Scientist: On this MmcQ-like protein from Leuconostoc, a nanobody faces helices and loops where nonpolar side chains lie among charges of both signs. How can it cover the oily patches while leaving the polar groups with partners?

The target sequence is: MVNQTVTKRIKHFQDFGNSLAHAKAYFRDDWKIIYFDLSGKMFGLLSPTASETSIITLKGDPESNVALREIYSDITAGYYANKKHWNTIKLSTSELSDQEIEKMITHSYKLVYENLPLYVRKAFAASD

The starting nanobody is: EVQLVESGGGLVQAGGSLRLSCVASGINAGLKQMAWYRQPPGNERDWVATIYGGKTYYADSVKGRFTVSRDNAKNTLYLQMNSLEPEDTATYYCWDIMRDIWGQGTLVTVSS

Structure prediction before any mutation:
Amino acid sequence: MVNQTVTKRIKHFQDFGNSLAHAKAYFRDDWKIIYFDLSGKMFGLLSPTASETSIITLKGDPESNVALREIYSDITAGYYANKKHWNTIKLSTSELSDQEIEKMITHSYKLVYENLPLYVRKAFAASD
Amino acid sequence: EVQLVESGGGLVQAGGSLRLSCVASGINAGLKQMAWYRQPPGNERDWVATIYGGKTYYADSVKGRFTVSRDNAKNTLYLQMNSLEPEDTATYYCWDIMRDIWGQGTLVTVSS
Repeated sequence: MVNQTVTKRIKHFQDFGNSLAHAKAYFRDDWKIIYFDLSGKMFGLLSPTASETSIITLKGDPESNVALREIYSDITAGYYANKKHWNTIKLSTSELSDQEIEKMITHSYKLVYENLPLYVRKAFAASD
Repeated sequence: EVQLVESGGGLVQAGGSLRLSCVASGINAGLKQMAWYRQPPGNERDWVATIYGGKTYYADSVKGRFTVSRDNAKNTLYLQMNSLEPEDTATYYCWDIMRDIWGQGTLVTVSS
């Protein structure tokens, strides 16, 4: 039961991440993880296989990240980067809906997008 | 300032088709990255489809049955829904991803 839900979430969130403009969500063999990529910058990491420890790690605002960890037991500080800017969400969570996680994916994407060089952002805007 | 208004919902029998519209209005209302979501009765909103720059993406539950498209001259986003099933019953919302603006929704009821 839990593994089926997590399996569906992994595919679903990879597809959703791929649907964001100029973004790609692909398995990185060197890191053994699904990497959410925007113009060479990371906006997320997603476990490639379903287990009770499967996760998605996303960028957020430091204050929002702290508040989320206080509200949700299934959210912890991010593992791979500055802990202030990254949160990790347990994919087996019943505390957060798929829509809530998708908003977090989109927010992570927006934070990275806003930090891209201006010429890149202008090129993206022209093609959108 | 930008407003999204969905229309085209209604009652349809299983196997039928509907075309939803989402019109963007207001200053600088050009369509950018747009998505469709749906909220079945008593449930959370579910991602349905995303469109930008001529590229389209679909949730597995609607692939092959739904087609998202847009008419930039009319600032209108479309969702063509074919082979409708009772589980497609929901309020359908359009979402402007970068502006974080939602429409008010249009109800689709699929009867068996």

Colleague: We can compare mutants with a baseline, the best design so far. Every structure and binding outcome here is computed, and none is measured. Replacements are always in the nanobody, which is numbered sequentially rather than by an antibody scheme.

Scientist: Take T50P in CDR2 with I97W in CDR3. T50 rests on target S19, while I97 touches target L20 and hydrogen-bonds through its backbone to target K110. What happens?

Colleague: The pair is predicted to weaken binding greatly, and no reliable complex emerges. Proline removes a backbone NH and may distort the strand, but its effect can't be separated from tryptophan's. The starting design stays.

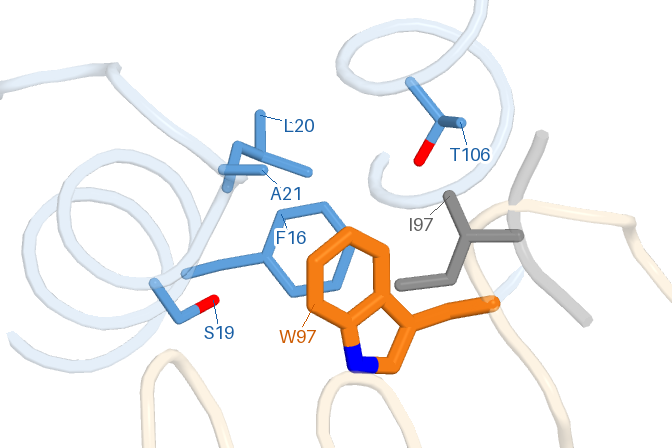
I97W near target F16, S19, L20, A21 and T106, with the old side chain gray, the new one orange and target residues blue. Each close-up shows one of several predicted models, with close polar atoms joined by dashes; the text counts only contacts that most of the models share.

Scientist: What about Y57H alone? This CDR2 tyrosine lies against target N18 and S19.

Colleague: That is predicted to strengthen binding and becomes the baseline. Histidine keeps only the S19 contact. Nanobody Y52 loses a hydrogen bond to the backbone of target H22, and nanobody K63 is no longer close to target K11. Less repulsion between those lysines might help, but the contacts give no clear explanation.

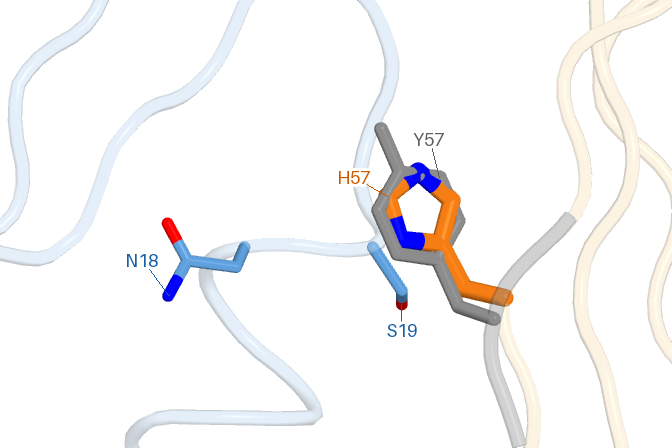
Y57H beside target N18 and S19.

Scientist: And Y52E with I97W? Y52 in CDR2 covers target L20 and A21, and I97 also meets L20.

Colleague: Binding is predicted to weaken sharply, with no dependable placement of the nanobody. A carboxylate may be costly to bury against that nonpolar loop, though neither replacement is isolated.

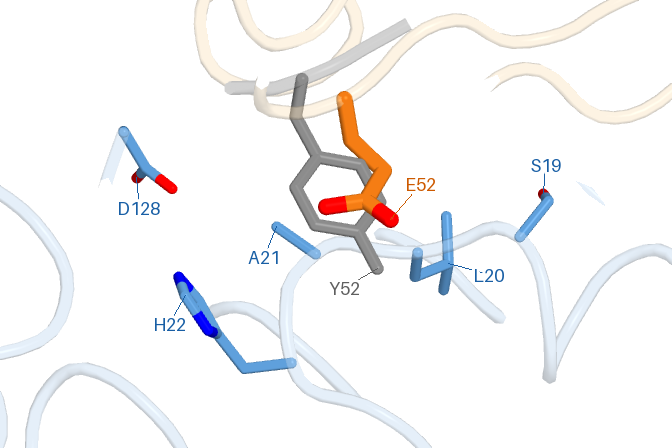
Y52E with target S19, L20, A21, H22 and D128.

Scientist: Consider G53L with D100N. G53 in CDR2 grazes the target's terminal D128, and D100 in CDR3 forms a salt bridge with target K103.

Colleague: These are predicted to weaken binding severely. Leucine lies against D128, while asparagine finds no lasting partner. Nanobody H57 reaches target N18, and the two lysines are close again. Losing the salt bridge or covering an acid with hydrocarbon could each be costly.

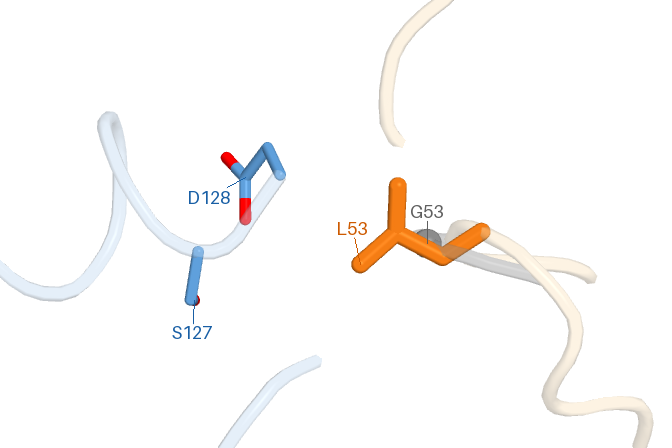
G53L beside target S127 and D128.

Scientist: Suppose G53Q replaces that glycine near D128, alongside Q33T. In CDR1, Q33 touches target A21 and Y109, hydrogen-bonding to Y109 and the A21 backbone.

Colleague: Here binding is predicted to weaken greatly. Q53 contacts target S127 and D128 and hydrogen-bonds to S127, but T33 only brushes target S19 and A21. Threonine is probably too short to make glutamine's bonds, and new ones at the target's tail apparently don't compensate.

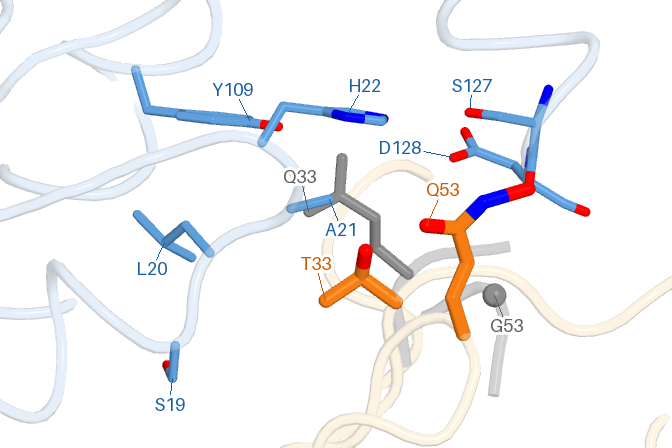
Q33T and G53Q among target S19, L20, A21, H22, Y109, S127 and D128.

Scientist: How does G30R with I97W fare? G30 in CDR1 has no persistent target contact, and I97 sits on target L20.

Colleague: Predicted binding is essentially unchanged, so the baseline stays. Arginine finds no steady partner. Tryptophan spreads over target L20, A21, T106 and Y109, and its backbone bonds to K110. Meanwhile, nanobody Q33 trades its hydrogen bonds for one to target D128. Gains and losses may cancel.

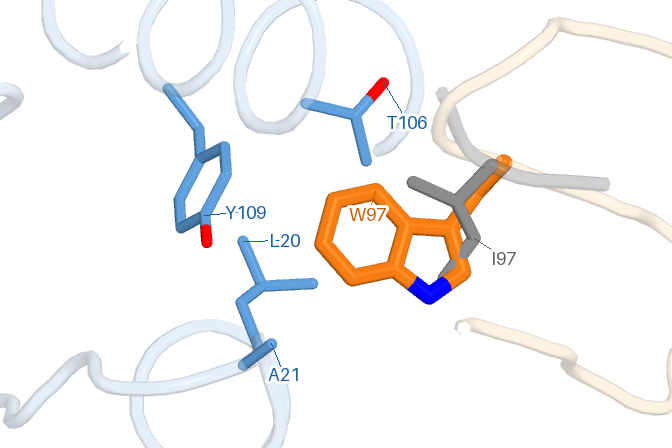
I97W with target L20, A21, T106 and Y109.

Scientist: What of Y52N with the reversion H57Y? Y52 lies on target L20 and A21, and H57 on target S19.

Colleague: Together they are predicted to strengthen binding, and both carry forward. N52 touches A21 and hydrogen-bonds to the S19 backbone. Y57 again covers target N18 and S19, although nanobody K63 is back near target K11. This baseline differs from the start only by Y52N, suggesting that a small polar side chain suits the loop's backbone.

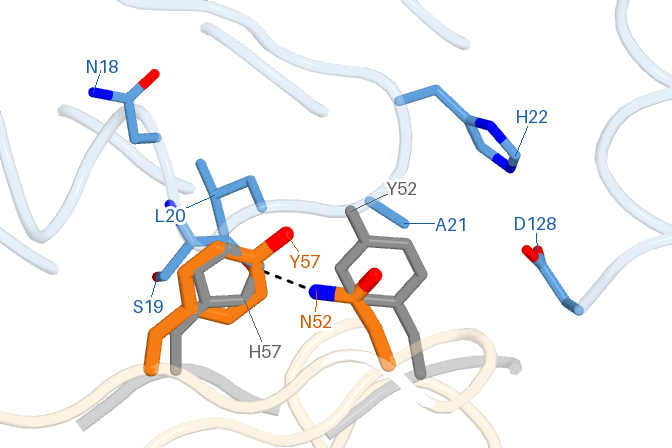
Y52N and H57Y with target N18, S19, L20, A21, H22 and D128.

Scientist: Then take N52M, replacing that partner of S19, with M98E. In CDR3, M98 contacts target Y109, K110 and Y113, and its backbone bonds to K110.

Colleague: This pair is predicted to weaken binding drastically, leaving no trustworthy bound structure. Methionine lacks asparagine's hydrogen-bond donor, and glutamate may be poorly suited to lying against aromatic rings. Either could be responsible.

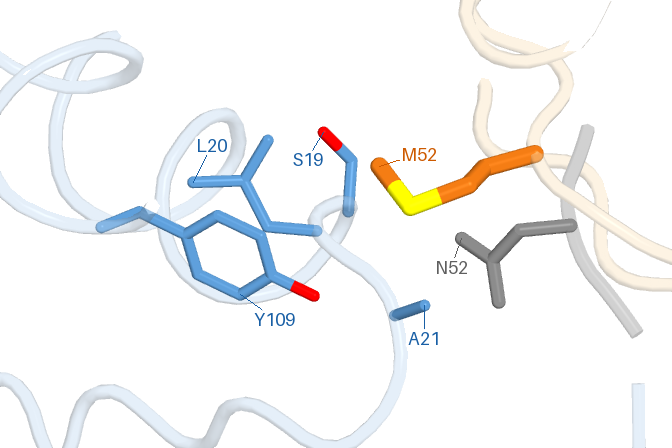
N52M near target S19, L20, A21 and Y109.

Scientist: And Y57F with D100Y? Y57 covers target N18 and S19, while D100 pairs with target K103.

Colleague: Binding is predicted to weaken greatly, and the complex is too uncertain to read contacts from. Phenylalanine removes only a hydroxyl, so I suspect the lost charge at position 100 more, though this mutant can't settle it.

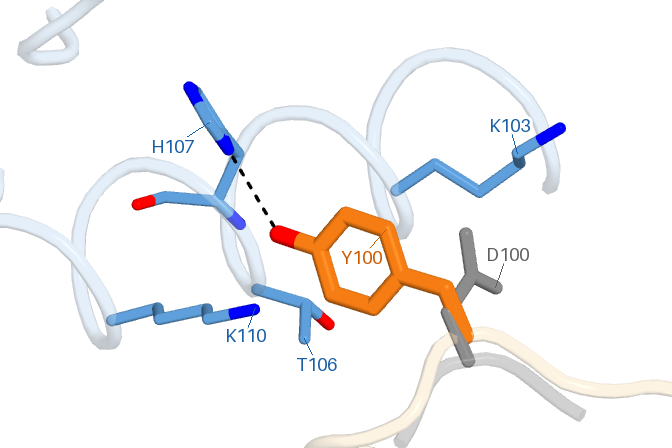
D100Y near target K103, T106, H107 and K110.

Scientist: What about two tyrosines, N52Y and M98Y? N52 engages target S19 and A21, and M98 spans target Y109, K110 and Y113.

Colleague: They are predicted to weaken binding by a wide margin. Y52 hydrogen-bonds to target H22, S127 and D128, and Y98 to target E114, but the S19 bond and position 98's contact with Y109 disappear. The new bonds may be worth little if water already satisfies those groups.

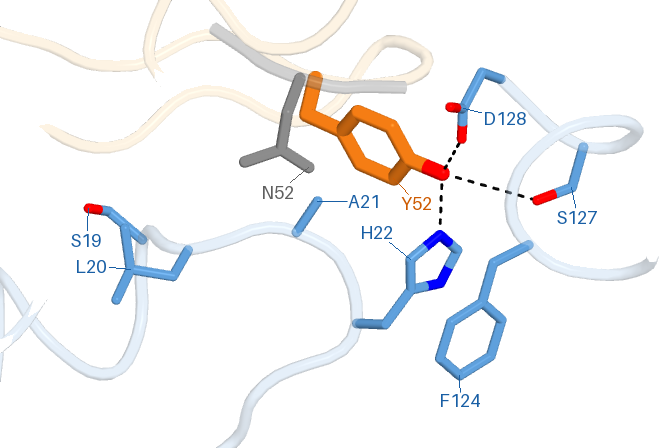
N52Y among target S19, L20, A21, H22, F124, S127 and D128.

Scientist: Try G53N with M98L. G53 now has no regular partner, and M98 lies across target Y109, K110 and Y113.

Colleague: That combination is predicted to weaken binding sharply. N53 merely skims target H22, S127 and D128. Leucine keeps Y109 and K110 but misses Y113. Methionine's reach may matter, as may glycine's backbone freedom.

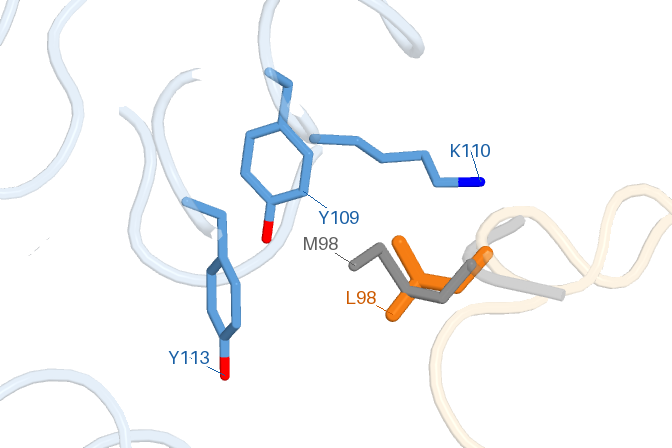
M98L with target Y109, K110 and Y113.

Scientist: How about Q33L with Y57H? Q33 hydrogen-bonds to target A21 and Y109, and Y57 rests on target N18 and S19.

Colleague: Binding is predicted to weaken severely, with no credible docked arrangement. Since Y57H alone is favorable in the starting design, suspicion falls on leucine, whose side chain cannot hydrogen-bond. The background differs, though, so that remains an inference.

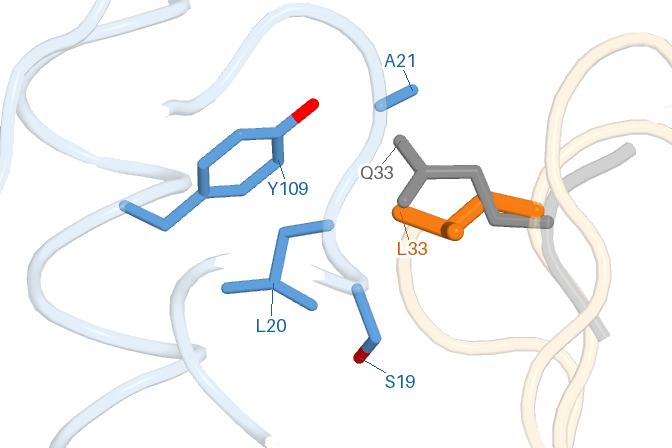
Q33L near target S19, L20, A21 and Y109.

Scientist: What does N52S do alone? The asparagine bonds to the backbone of target S19 and touches A21.

Colleague: It is predicted to leave binding about the same. Serine makes both contacts, which suggests that a compact hydroxyl can do the amide's job. The baseline keeps N52.

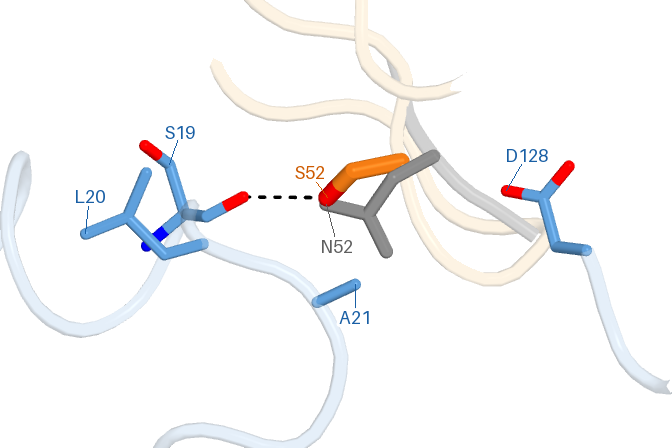
N52S with target S19, L20, A21 and D128.

Scientist: And Q33Y with D100Q? Q33 bonds to target A21 and Y109, and D100 bridges to target K103.

Colleague: These replacements are predicted to weaken binding greatly, and no convincing complex results. Tyrosine may crowd the space at position 33, while glutamine at 100 lacks the charge for a salt bridge. Their shares are unknown.

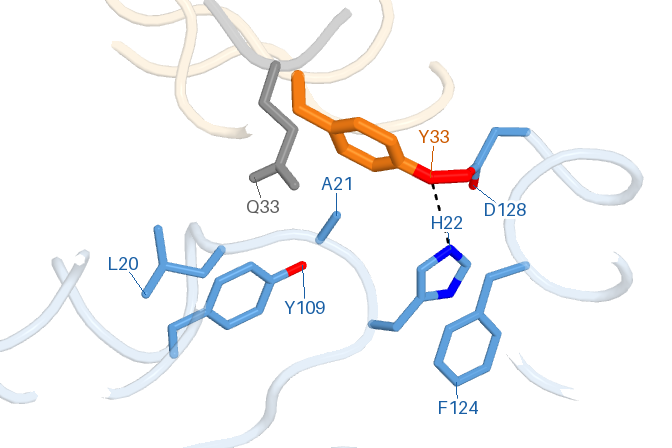
Q33Y among target L20, A21, H22, Y109, F124 and D128.

Scientist: Consider T56G with I97W. T56 in CDR2 makes no sustained target contact. I97 touches target L20, with a backbone bond to K110.

Colleague: Binding is predicted to strengthen, and both replacements join the baseline. W97 spans target L20, T106 and Y109, without that backbone bond. Nanobody Q33 leaves target A21 and swaps its Y109 bond for one to target D128. The broad indole plausibly fills space between loop and helix. G56 has no steady contact, yet I97W with G30R is neutral in an earlier baseline, so tryptophan can't take sole credit.

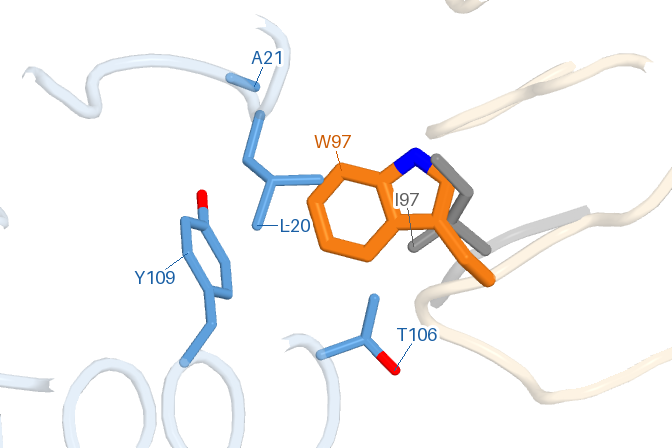
I97W beside target L20, A21, T106 and Y109.

Scientist: What about Y57I with D100G? Y57 still covers target N18 and S19, and D100 still pairs with target K103.

Colleague: They are predicted to weaken binding drastically, with no reliable bound position, so the baseline stands. Losing the flat ring, the salt bridge or both could explain it.

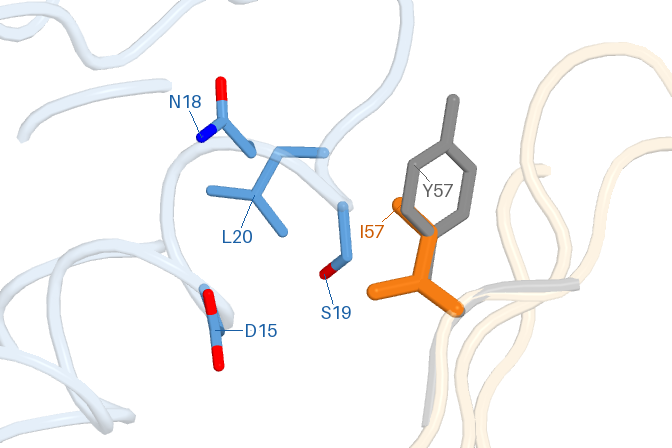
Y57I laid onto the earlier design's pose, with target D15, N18, S19 and L20.

Scientist: Which design comes out best overall?

Colleague: The one carrying Y52N, T56G and I97W, which together are predicted to strengthen binding greatly over the start, with a confidently modelled interface.

Its sequence is: EVQLVESGGGLVQAGGSLRLSCVASGINAGLKQMAWYRQPPGNERDWVATINGGKGYYADSVKGRFTVSRDNAKNTLYLQMNSLEPEDTATYYCWDWMRDIWGQGTLVTVSS

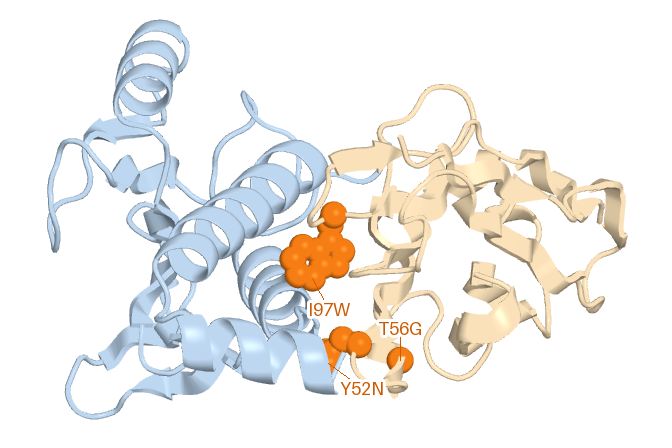
The whole final complex, with the target pale blue, the nanobody pale orange and side chains that differ from the start as orange spheres.

Scientist: So what does this target want from a binder?

Colleague: The predictions favor a small hydrogen-bonding side chain at nanobody position 52, asparagine or serine, facing the backbone of target S19. Nearby, they favor keeping T50 on S19 and a tyrosine or histidine ring at 57. In CDR3, the preferred arrangement has tryptophan at 97 across target L20, T106 and Y109, in company with G56 in CDR2. Methionine at 98 reaches target Y113, and aspartate at 100 faces target K103. Glutamine at 33 offers a long polar side chain that can switch partners.

The framework also carries contacts, though no mutant probes them. Nanobody W47 covers target H12, D15 and F16, nanobody Y37 bonds to target E102, and nanobody D60 pairs with target K11.

The predictions disfavor mutants that remove the charge at 100, replace Q33 or M98, enlarge G53, put proline at 50, or place a long or bulky residue at 52. Those warnings come mostly from paired replacements, so individual blame is uncertain. Extra contacts with the target's tail don't appear to repay losing the ones on its loop and helix.